# Mutations in a minibinder designed against an Acidaminococcus protein

The target was an S-adenosylmethionine decarboxylase related protein from Acidaminococcus, or possibly one domain of it. Its site consisted mainly of β-strands bearing a mixture of aromatic, aliphatic and charged side chains, together with nearby loops and helices.

Target sequence: MIGKGTQAALDMYRCAEDVVFDKEKIRDILEEAADRFSLKELALYATENDEGDDFCFVMLCTNGHLFLHVFPTYGYVEADIFTLESGANPEQVAVFLRQEFGPDQSKLTTLKRGDYGSIKDMKPQRKKMVKTMRRAKNAGAKLKKFMTWKNTKE

Starting minibinder, 69 residues: SLEEAKEAVSRILSASTLDELKELVKDYQRFARYVLENPPDGDDAEDVQELLIFMRSAIAGAMLARVLS

Predicted complex (target, then binder):
Amino acid sequence: MIGKGTQAALDMYRCAEDVVFDKEKIRDILEEAADRFSLKELALYATENDEGDDFCFVMLCTNGHLFLHVFPTYGYVEADIFTLESGANPEQVAVFLRQEFGPDQSKLTTLKRGDYGSIKDMKPQRKKMVKTMRRAKNAGAKLKKFMTWKNTKE
Amino acid sequence: SLEEAKEAVSRILSASTLDELKELVKDYQRFARYVLENPPDGDDAEDVQELLIFMRSAIAGAMLARVLS
């Protein structure tokens, strides 16, 4: 049920610590987003913290979804926002999430032609990518190994 | 590597139960954490980010389909 909608990916860097370490506050933020933007919530799933301090939230709505992956130690949040065309624009949801999470920097990528604002606003994030890419030379083999983990799923 | 990830996405789209999809969220979480801690070379970085975006969307869409059925 994804066909006629708009999708956006929001990456938020160095978010407020009092938010990203507080799963109940994040849950409240997502519930407020659903109420404010008329996302008709069916379910909210959160991963349990068992091997690390990062976690995911998946809010399923009849007219969209929110999928967040929160890394409190890094202050980093990846958010996937989908709304059907009859609902709010994902950019509006992204503005609300940025306000609530308080990042120093963010990057918004939309799957809608003609939206250029996110690319120009994202230049500072490229410098952080350079630090990340320095580690990538050492991690290529590990990434390949991880991508083949499917033999442990079933 | 990208082909193996595309195969994983295909399994997401063919997952048969909500419980299987919840386990896939945990698998996605571990994969995304690995990527963050072991970022790919610059040429592959955008491809991996697009894959992460697609995996999130595919999992959420499949979970919604199961909740509605």
């Amino acid at each position: 049920m994804i066909g006629k909608g708009t999708q956006a990916a929001l990456d938020m860097y160095r978010c407020a610590e009092d938010v990203v370490f507080d799963k109940e506050k994040i849950r409240d933020i997502l519930e407020e987003a659903a109420d404010r933007f008329s996302l008709k919530e069916l379910a909210l799933y959160a991963t349990e913290n068992d091997e690390g301090d990062d976690f995911c939230f998946v809010m399923l709505c009849t007219n969209g979804h929110l999928f967040l992956h929160v890394f409190p130690t890094y202050g980093y949040v990846e958010a996937d926002i989908f709304t059907l065309e009859s609902g709010a624009n994902p950019e509006q949801v992204a503005v609300f999430l940025r306000q609530e999470f308080g990042p120093d920097q963010s990057k918004l990528t939309t799957l809608k032609r003609g939206d250029y604002g996110s690319i120009k606003d994202m230049k500072p994030q490229r410098k952080k990518m350079v630090k990340t890419m320095r580690r990538a030379k050492n991690a290529g083999a590990k990434l390949k190994k991880f991508m083949t983990w499917k033999n442990t799923k079933e | 590597s990208l082909e193996e990830a595309k195969e994983a996405v295909s399994r997401i789209l063919s997952a048969s139960t909500l419980d299987e999809l919840k386990e896939l969220v945990k698998d996605y979480q571990r994969f995304a954490r690995y990527v963050l801690e072991n970022p790919p070379d610059g040429d592959d970085a955008e491809d991996v980010q697009e894959l992460l975006i697609f995996m999130r969307s595919a999992i959420a869409g499949a979970m919604l389909a199961r909740v509605l059925s």

Structures and outcomes were computed rather than measured, with each effect drawn from a comparison of predicted interfaces. The starting binder met the target through its second and third helices. Each mutant was made from, and compared with, the best design at that point, called the working design.

(1) Tyr34→Ser probably made no difference to predicted binding. In helix 2, the tyrosine had rested against target Phe146, whereas the short serine found no steady partner. The binder shifted, and its Glu37 lost a hydrogen bond to target Tyr74. Both contacts therefore appeared dispensable, and the starting sequence remained the working design.

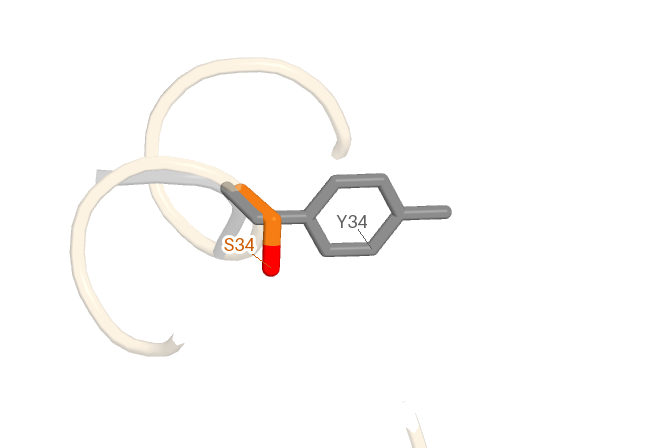
Tyr34→Ser with the old binder overlaid on the new pose, the old side chain gray and the new one orange; target residues, blue in close-ups, are too distant to appear here. Throughout, dashed lines are the polar contacts of just the one model drawn; the discussion ignores those that don't recur across predictions.

(2) Scoring Glu4→Asp suggested unchanged binding in the modelled complex. This helix 1 glutamate had only grazed target Lys144. Aspartate kept the negative charge on a shorter side chain and made no lasting target contact, so there had presumably been little to lose. The shifted pose brought binder Tyr34 against target Met147 and binder Leu51 against target Ala136, without evident benefit. The mutation was not kept.

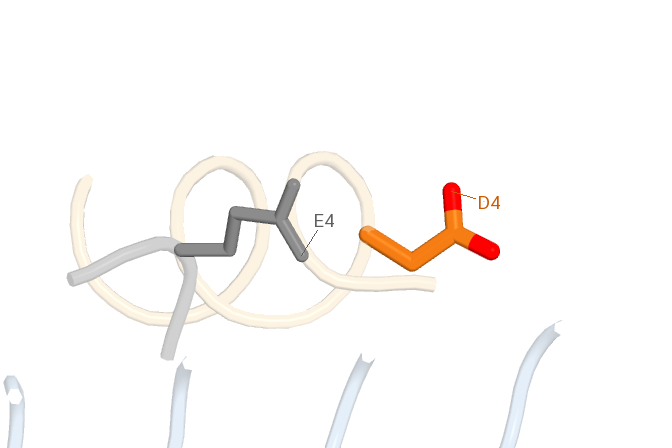
Glu4→Asp with the old binder overlaid on the new pose and no target residue near enough to draw.

(3) The predicted interaction between the target and the Arg30→Met mutant was essentially unaffected. The arginine, in helix 2, had lain at the fringe of target Glu51 and Phe146, and methionine just reached target Asp50. Neither side chain was closely engaged, which may explain why removing the charge mattered so little. The working design stayed as it was.

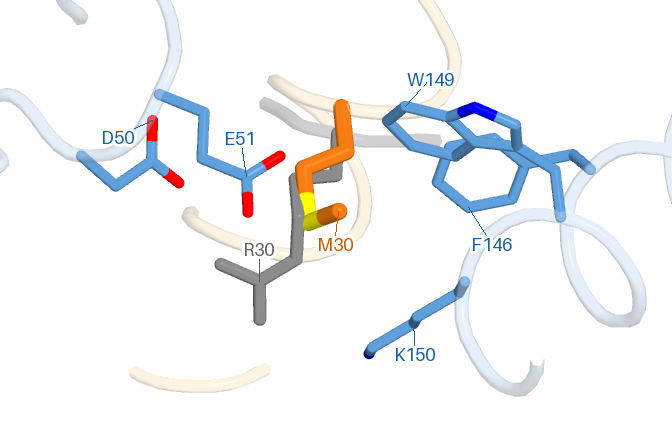
Arg30→Met with target Asp50, Glu51, Phe146, Trp149 and Lys150.

(4) Against the working design, Ala5→Val likely tied on computed binding. The helix 1 alanine had no steady contact with the target, and the larger valine only brushed target Met133. Binder Asp47 gained a salt bridge to target Arg135 as the pose moved, but this brought no clear advantage and the mutation was set aside.

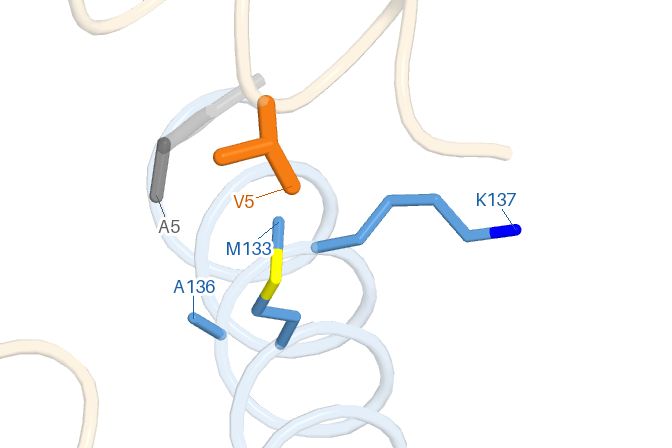
Ala5→Val with target Met133, Ala136 and Lys137, the old binder overlaid on the new pose.

(5) Leu36→Arg with Leu52→Ala was predicted to impair binding severely. Leu36, in helix 2, had nestled among target Phe71, Tyr74 and Tyr76, and arginine retained only Phe71 and Tyr76. In helix 3, alanine gave up the faint contact of Leu52 with target Glu78. Binder Arg33 also left target Phe71, and binder Glu37 lost its hydrogen bond to target Tyr74. A charged group plausibly suited the aromatic patch less well than leucine did, although neither mutation was tested alone. Both were discarded.

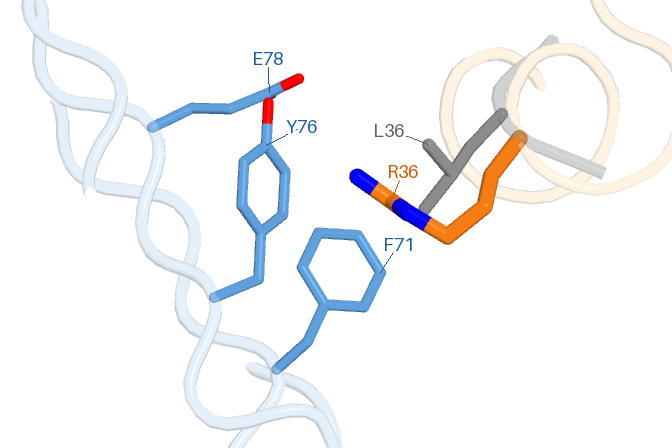
Leu36→Arg with target Phe71, Tyr76 and Glu78, the old binder overlaid on the new pose.

(6) Scoring Arg56→Met suggested poorer predicted binding. This helix 3 arginine had lain against target Phe67 and Asp80 while forming a salt bridge with target Glu78. Methionine preserved the packing but could not form the bridge, implying that this acidic part of the site needed a positive charge as well as a long side chain. Arg56 was retained.

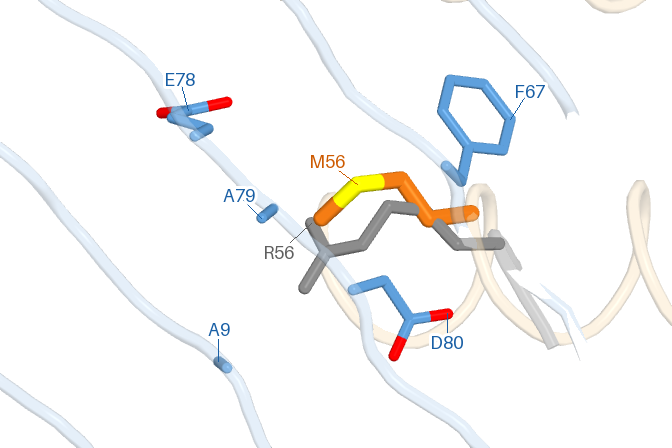
Arg56→Met with target Ala9, Phe67, Glu78, Ala79 and Asp80.

(7) The modelled interaction of the Leu64→Ala mutant with the target was about the same as before. The helix 3 leucine had made a hydrophobic contact with target Leu60, which alanine scarcely reached. That contact seemed to contribute little, perhaps because binder Met63 also covered target Leu60. The mutation was not carried forward.

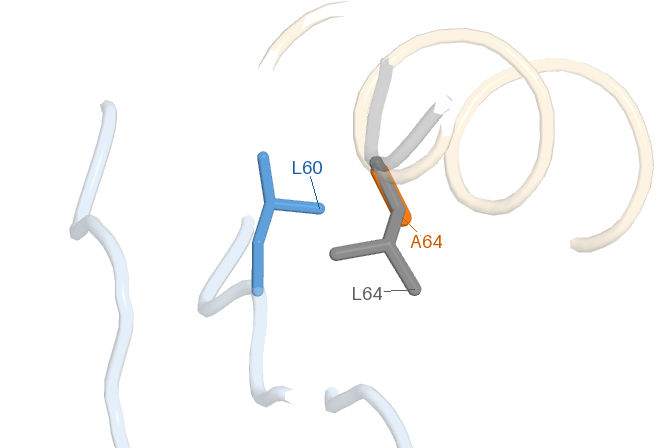
Leu64→Ala with target Leu60, the old binder overlaid on the new pose.

(8) Against the working design, Tyr34→Glu with Gln49→Lys likely won on predicted binding. Glutamate, like serine earlier, gave up the contact with target Phe146 and found no replacement. In helix 3, Gln49 had hardly touched target Glu78, whereas lysine formed a salt bridge with target Asp11, despite lying near the like charge of target Lys107. Binder Glu50 gained a salt bridge to target Lys128, and binder Glu37 lost its hydrogen bond to target Tyr74. The new charge pairs offered a plausible explanation, but the gain could not be assigned to either mutation alone. Both entered the working design.

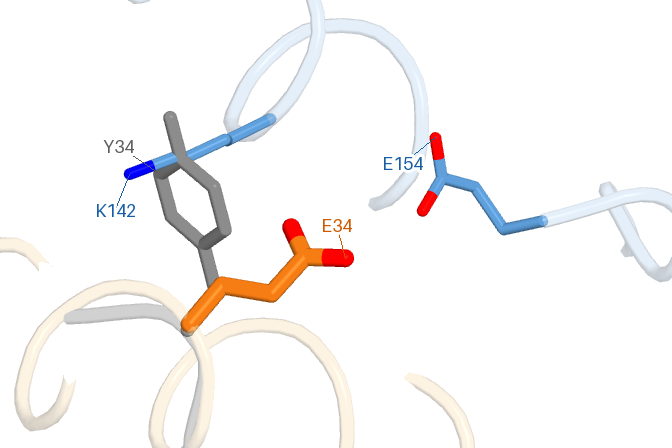
Tyr34→Glu with target Lys142 and Glu154, the old binder overlaid on the new pose.

(9) Ala8→Ser with Arg56→His probably impaired modelled binding, and by a wide margin. Serine lost the slight contact that Ala8, in helix 1, had made with target Met147. Arg56 by now formed salt bridges with both target Glu78 and Asp80. Histidine, shorter and mostly uncharged, formed neither, though it still lay against target Phe67 and Asp80. Binder Glu50 also parted from target Lys128, and binder Leu64 from target Leu60. The result agreed with the need for charge inferred from Arg56→Met, although Ser8 may have contributed. Neither mutation was kept.

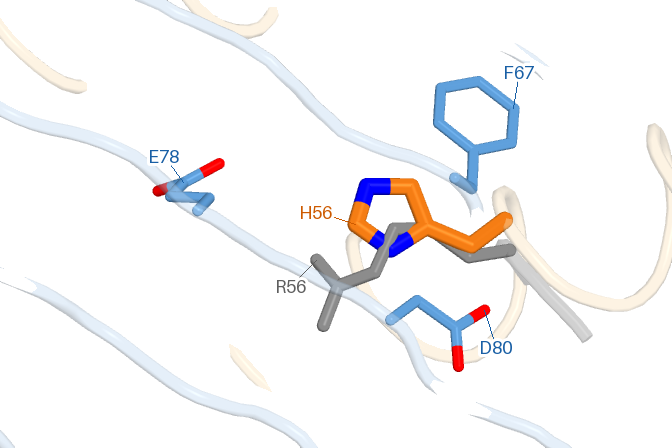
Arg56→His with target Phe67, Glu78 and Asp80.

(10) Scoring Ile59→Tyr pointed to far poorer computed binding. The helix 3 isoleucine had fitted against target Phe67, which the larger tyrosine only skimmed. In the altered pose, binder Val25 left target Val58, and binder Gln29 lost both its packing against target Asp54 and its hydrogen bond to that residue's backbone. New contacts from binder Tyr28, Glu37 and Arg56 to target His69, Tyr74 and Glu78, respectively, did not compensate. The ring may have been too bulky for this position, disturbing the seating of helix 2. Isoleucine stayed.

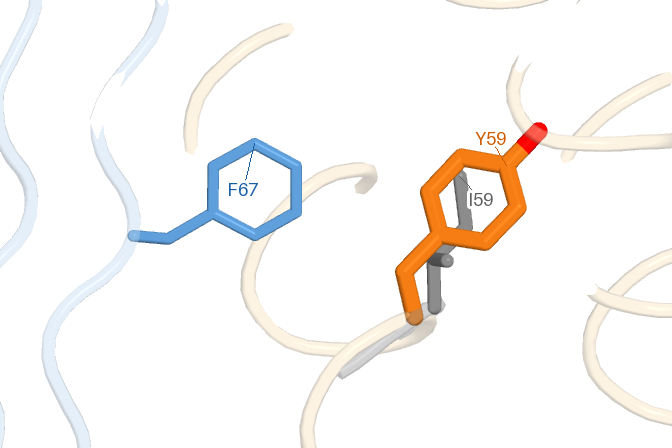
Ile59→Tyr with target Phe67, the old binder overlaid on the new pose.

(11) The predicted interaction between the target and the Phe31→His mutant suffered. From helix 2, phenylalanine had pressed against target Lys142, Leu143 and Phe146, while histidine met Met147 instead. Binder Val35 picked up target Phe146, but binder Glu50 and Leu64 lost their respective contacts with target Lys128 and Leu60. The smaller, more polar ring was presumably a poorer match for this largely nonpolar surface, and it was not adopted.

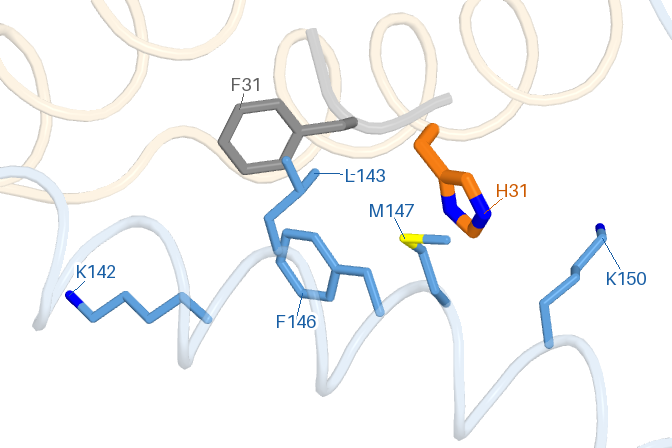
Phe31→His with target Lys142, Leu143, Phe146, Met147 and Lys150.

(12) Compared with the working design, Gly61→Ser likely came out ahead on predicted binding. The helix 3 glycine had no steady target contact, and serine made only a glancing one with target His65. Binder Lys22 gained a backbone hydrogen bond with target Tyr45, while the bridge from binder Glu50 to target Lys128 disappeared. These contacts did not clearly explain the gain, though replacing a flexible glycine may have steadied the helix. Ser61 was carried forward.

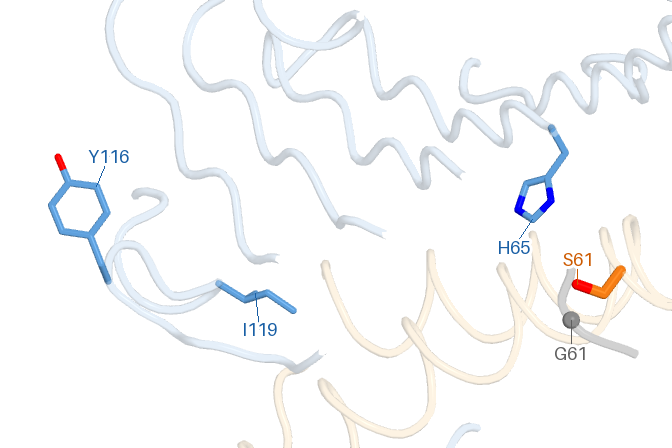
Gly61→Ser with target His65, Tyr116 and Ile119.

(13) Ser57→Phe probably improved computed binding. The helix 3 serine had made a hydrogen bond to target Gln7, whereas phenylalanine settled among target Gln7, His65, Phe82 and Arg113. Binder Ile53 gained a backbone hydrogen bond with target Gln7, binder Ser61 a hydrogen bond to target His65, and binder Arg56 packing against target Glu78. Binder Ala8 and Phe31 drew away from target Met147 and Lys142, respectively. The ring seemed to fill space that serine had left open, beside aromatic and cationic groups that generally suit it. Phe57 joined the working design.

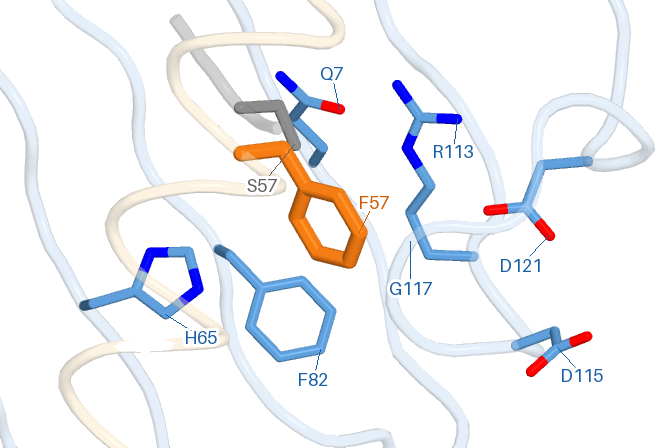
Ser57→Phe with nearby target residues, including Gln7, His65, Phe82 and Arg113.

(14) Scoring Leu52→Lys suggested no real change in predicted binding. This helix 3 leucine had no steady target contact in the working design, and lysine reached target Glu78 to form a salt bridge. Binder Arg56 already paired with that glutamate, so a further positive charge may have had little to add. The mutation was not kept.

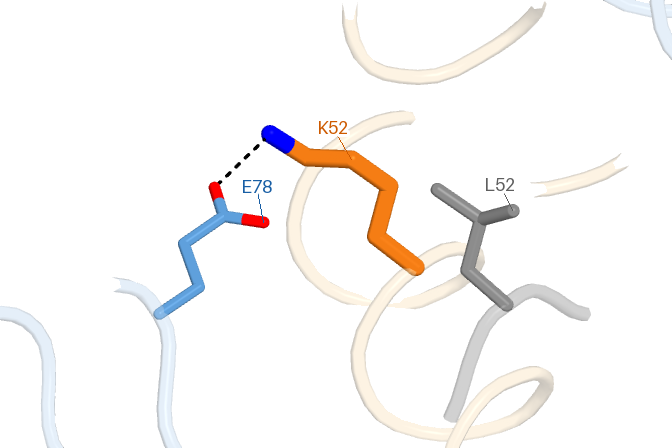
Leu52→Lys with target Glu78.

(15) The computed interaction between the target and the Lys22→Val mutant was largely unaffected. The helix 2 lysine had leaned on target Tyr45 and shared a backbone hydrogen bond with it. Valine kept the packing without that bond, and binder Met63 gained contact with target Val58. Nonpolar contact, which either side chain could supply, appeared sufficient here. The working design was unchanged.

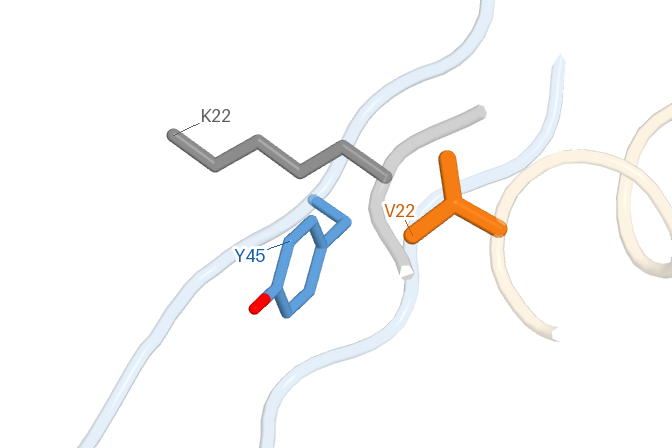
Lys22→Val with target Tyr45.

(16) Against the working design, Glu3→Pro with Ile59→Val likely tied on modelled binding. Near the start of helix 1, proline lost the contact that glutamate had made with target Ile119. In helix 3, valine reached target Phe67 only marginally. Tyrosine had loosened the same contact with a far worse result, which suggested that its bulk had been the difficulty, although the two present mutations could have offset each other. Neither was carried forward.

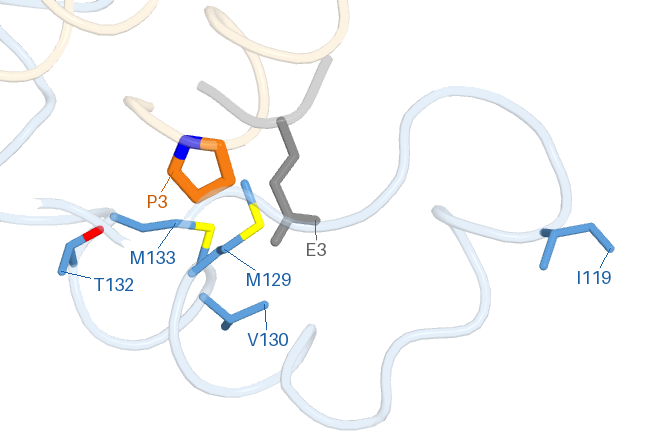
Glu3→Pro with target Ile119, Met129, Val130, Thr132 and Met133.

The best design overall carried Tyr34→Glu, Gln49→Lys, Ser57→Phe and Gly61→Ser. It was predicted to bind far better than the starting design, and its interface was modelled with confidence.

Final sequence: SLEEAKEAVSRILSASTLDELKELVKDYQRFAREVLENPPDGDDAEDVKELLIFMRFAIASAMLARVLS

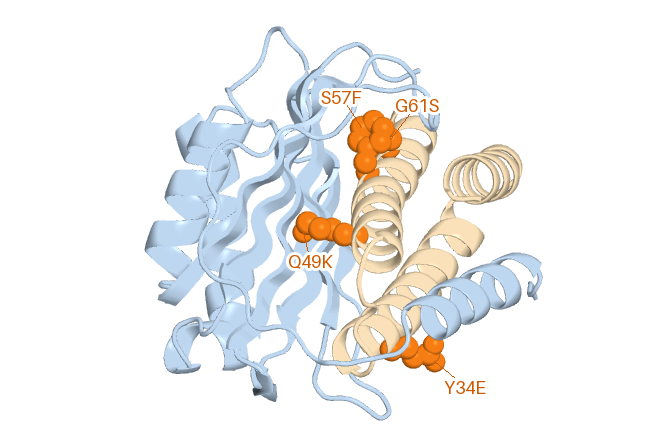
The final complex, with the target pale blue, the binder pale orange and the side chains that differ from the start as orange spheres.

The predictions favored a binder that laid helices 2 and 3 across the target's strands. On helix 3, they favored arginine at position 56 to pair with target Glu78 and Asp80, an aromatic ring at 57 beside target His65, Phe82 and Arg113, a compact branched side chain at 59 over target Phe67, and serine rather than glycine at 61. Lysine at 49, facing target Asp11, was favored in combination with glutamate at 34. On helix 2, they favored phenylalanine at 31, although it was not among the final design's steady contacts, and, on the evidence of a double mutant, leucine at 36 against the target's aromatic patch. Binder Val25, Gln29 and Arg33 supplied hydrophobic packing, hydrogen bonds and a salt bridge, respectively, but were never varied.

The predictions disfavored removing the charge at binder position 56, a bulky ring at 59, a polar ring at 31 and possibly a charge at 36. The substitutions tried at 4, 5, 22, 30 and 64 mattered little, and an added salt bridge did not by itself ensure better predicted binding.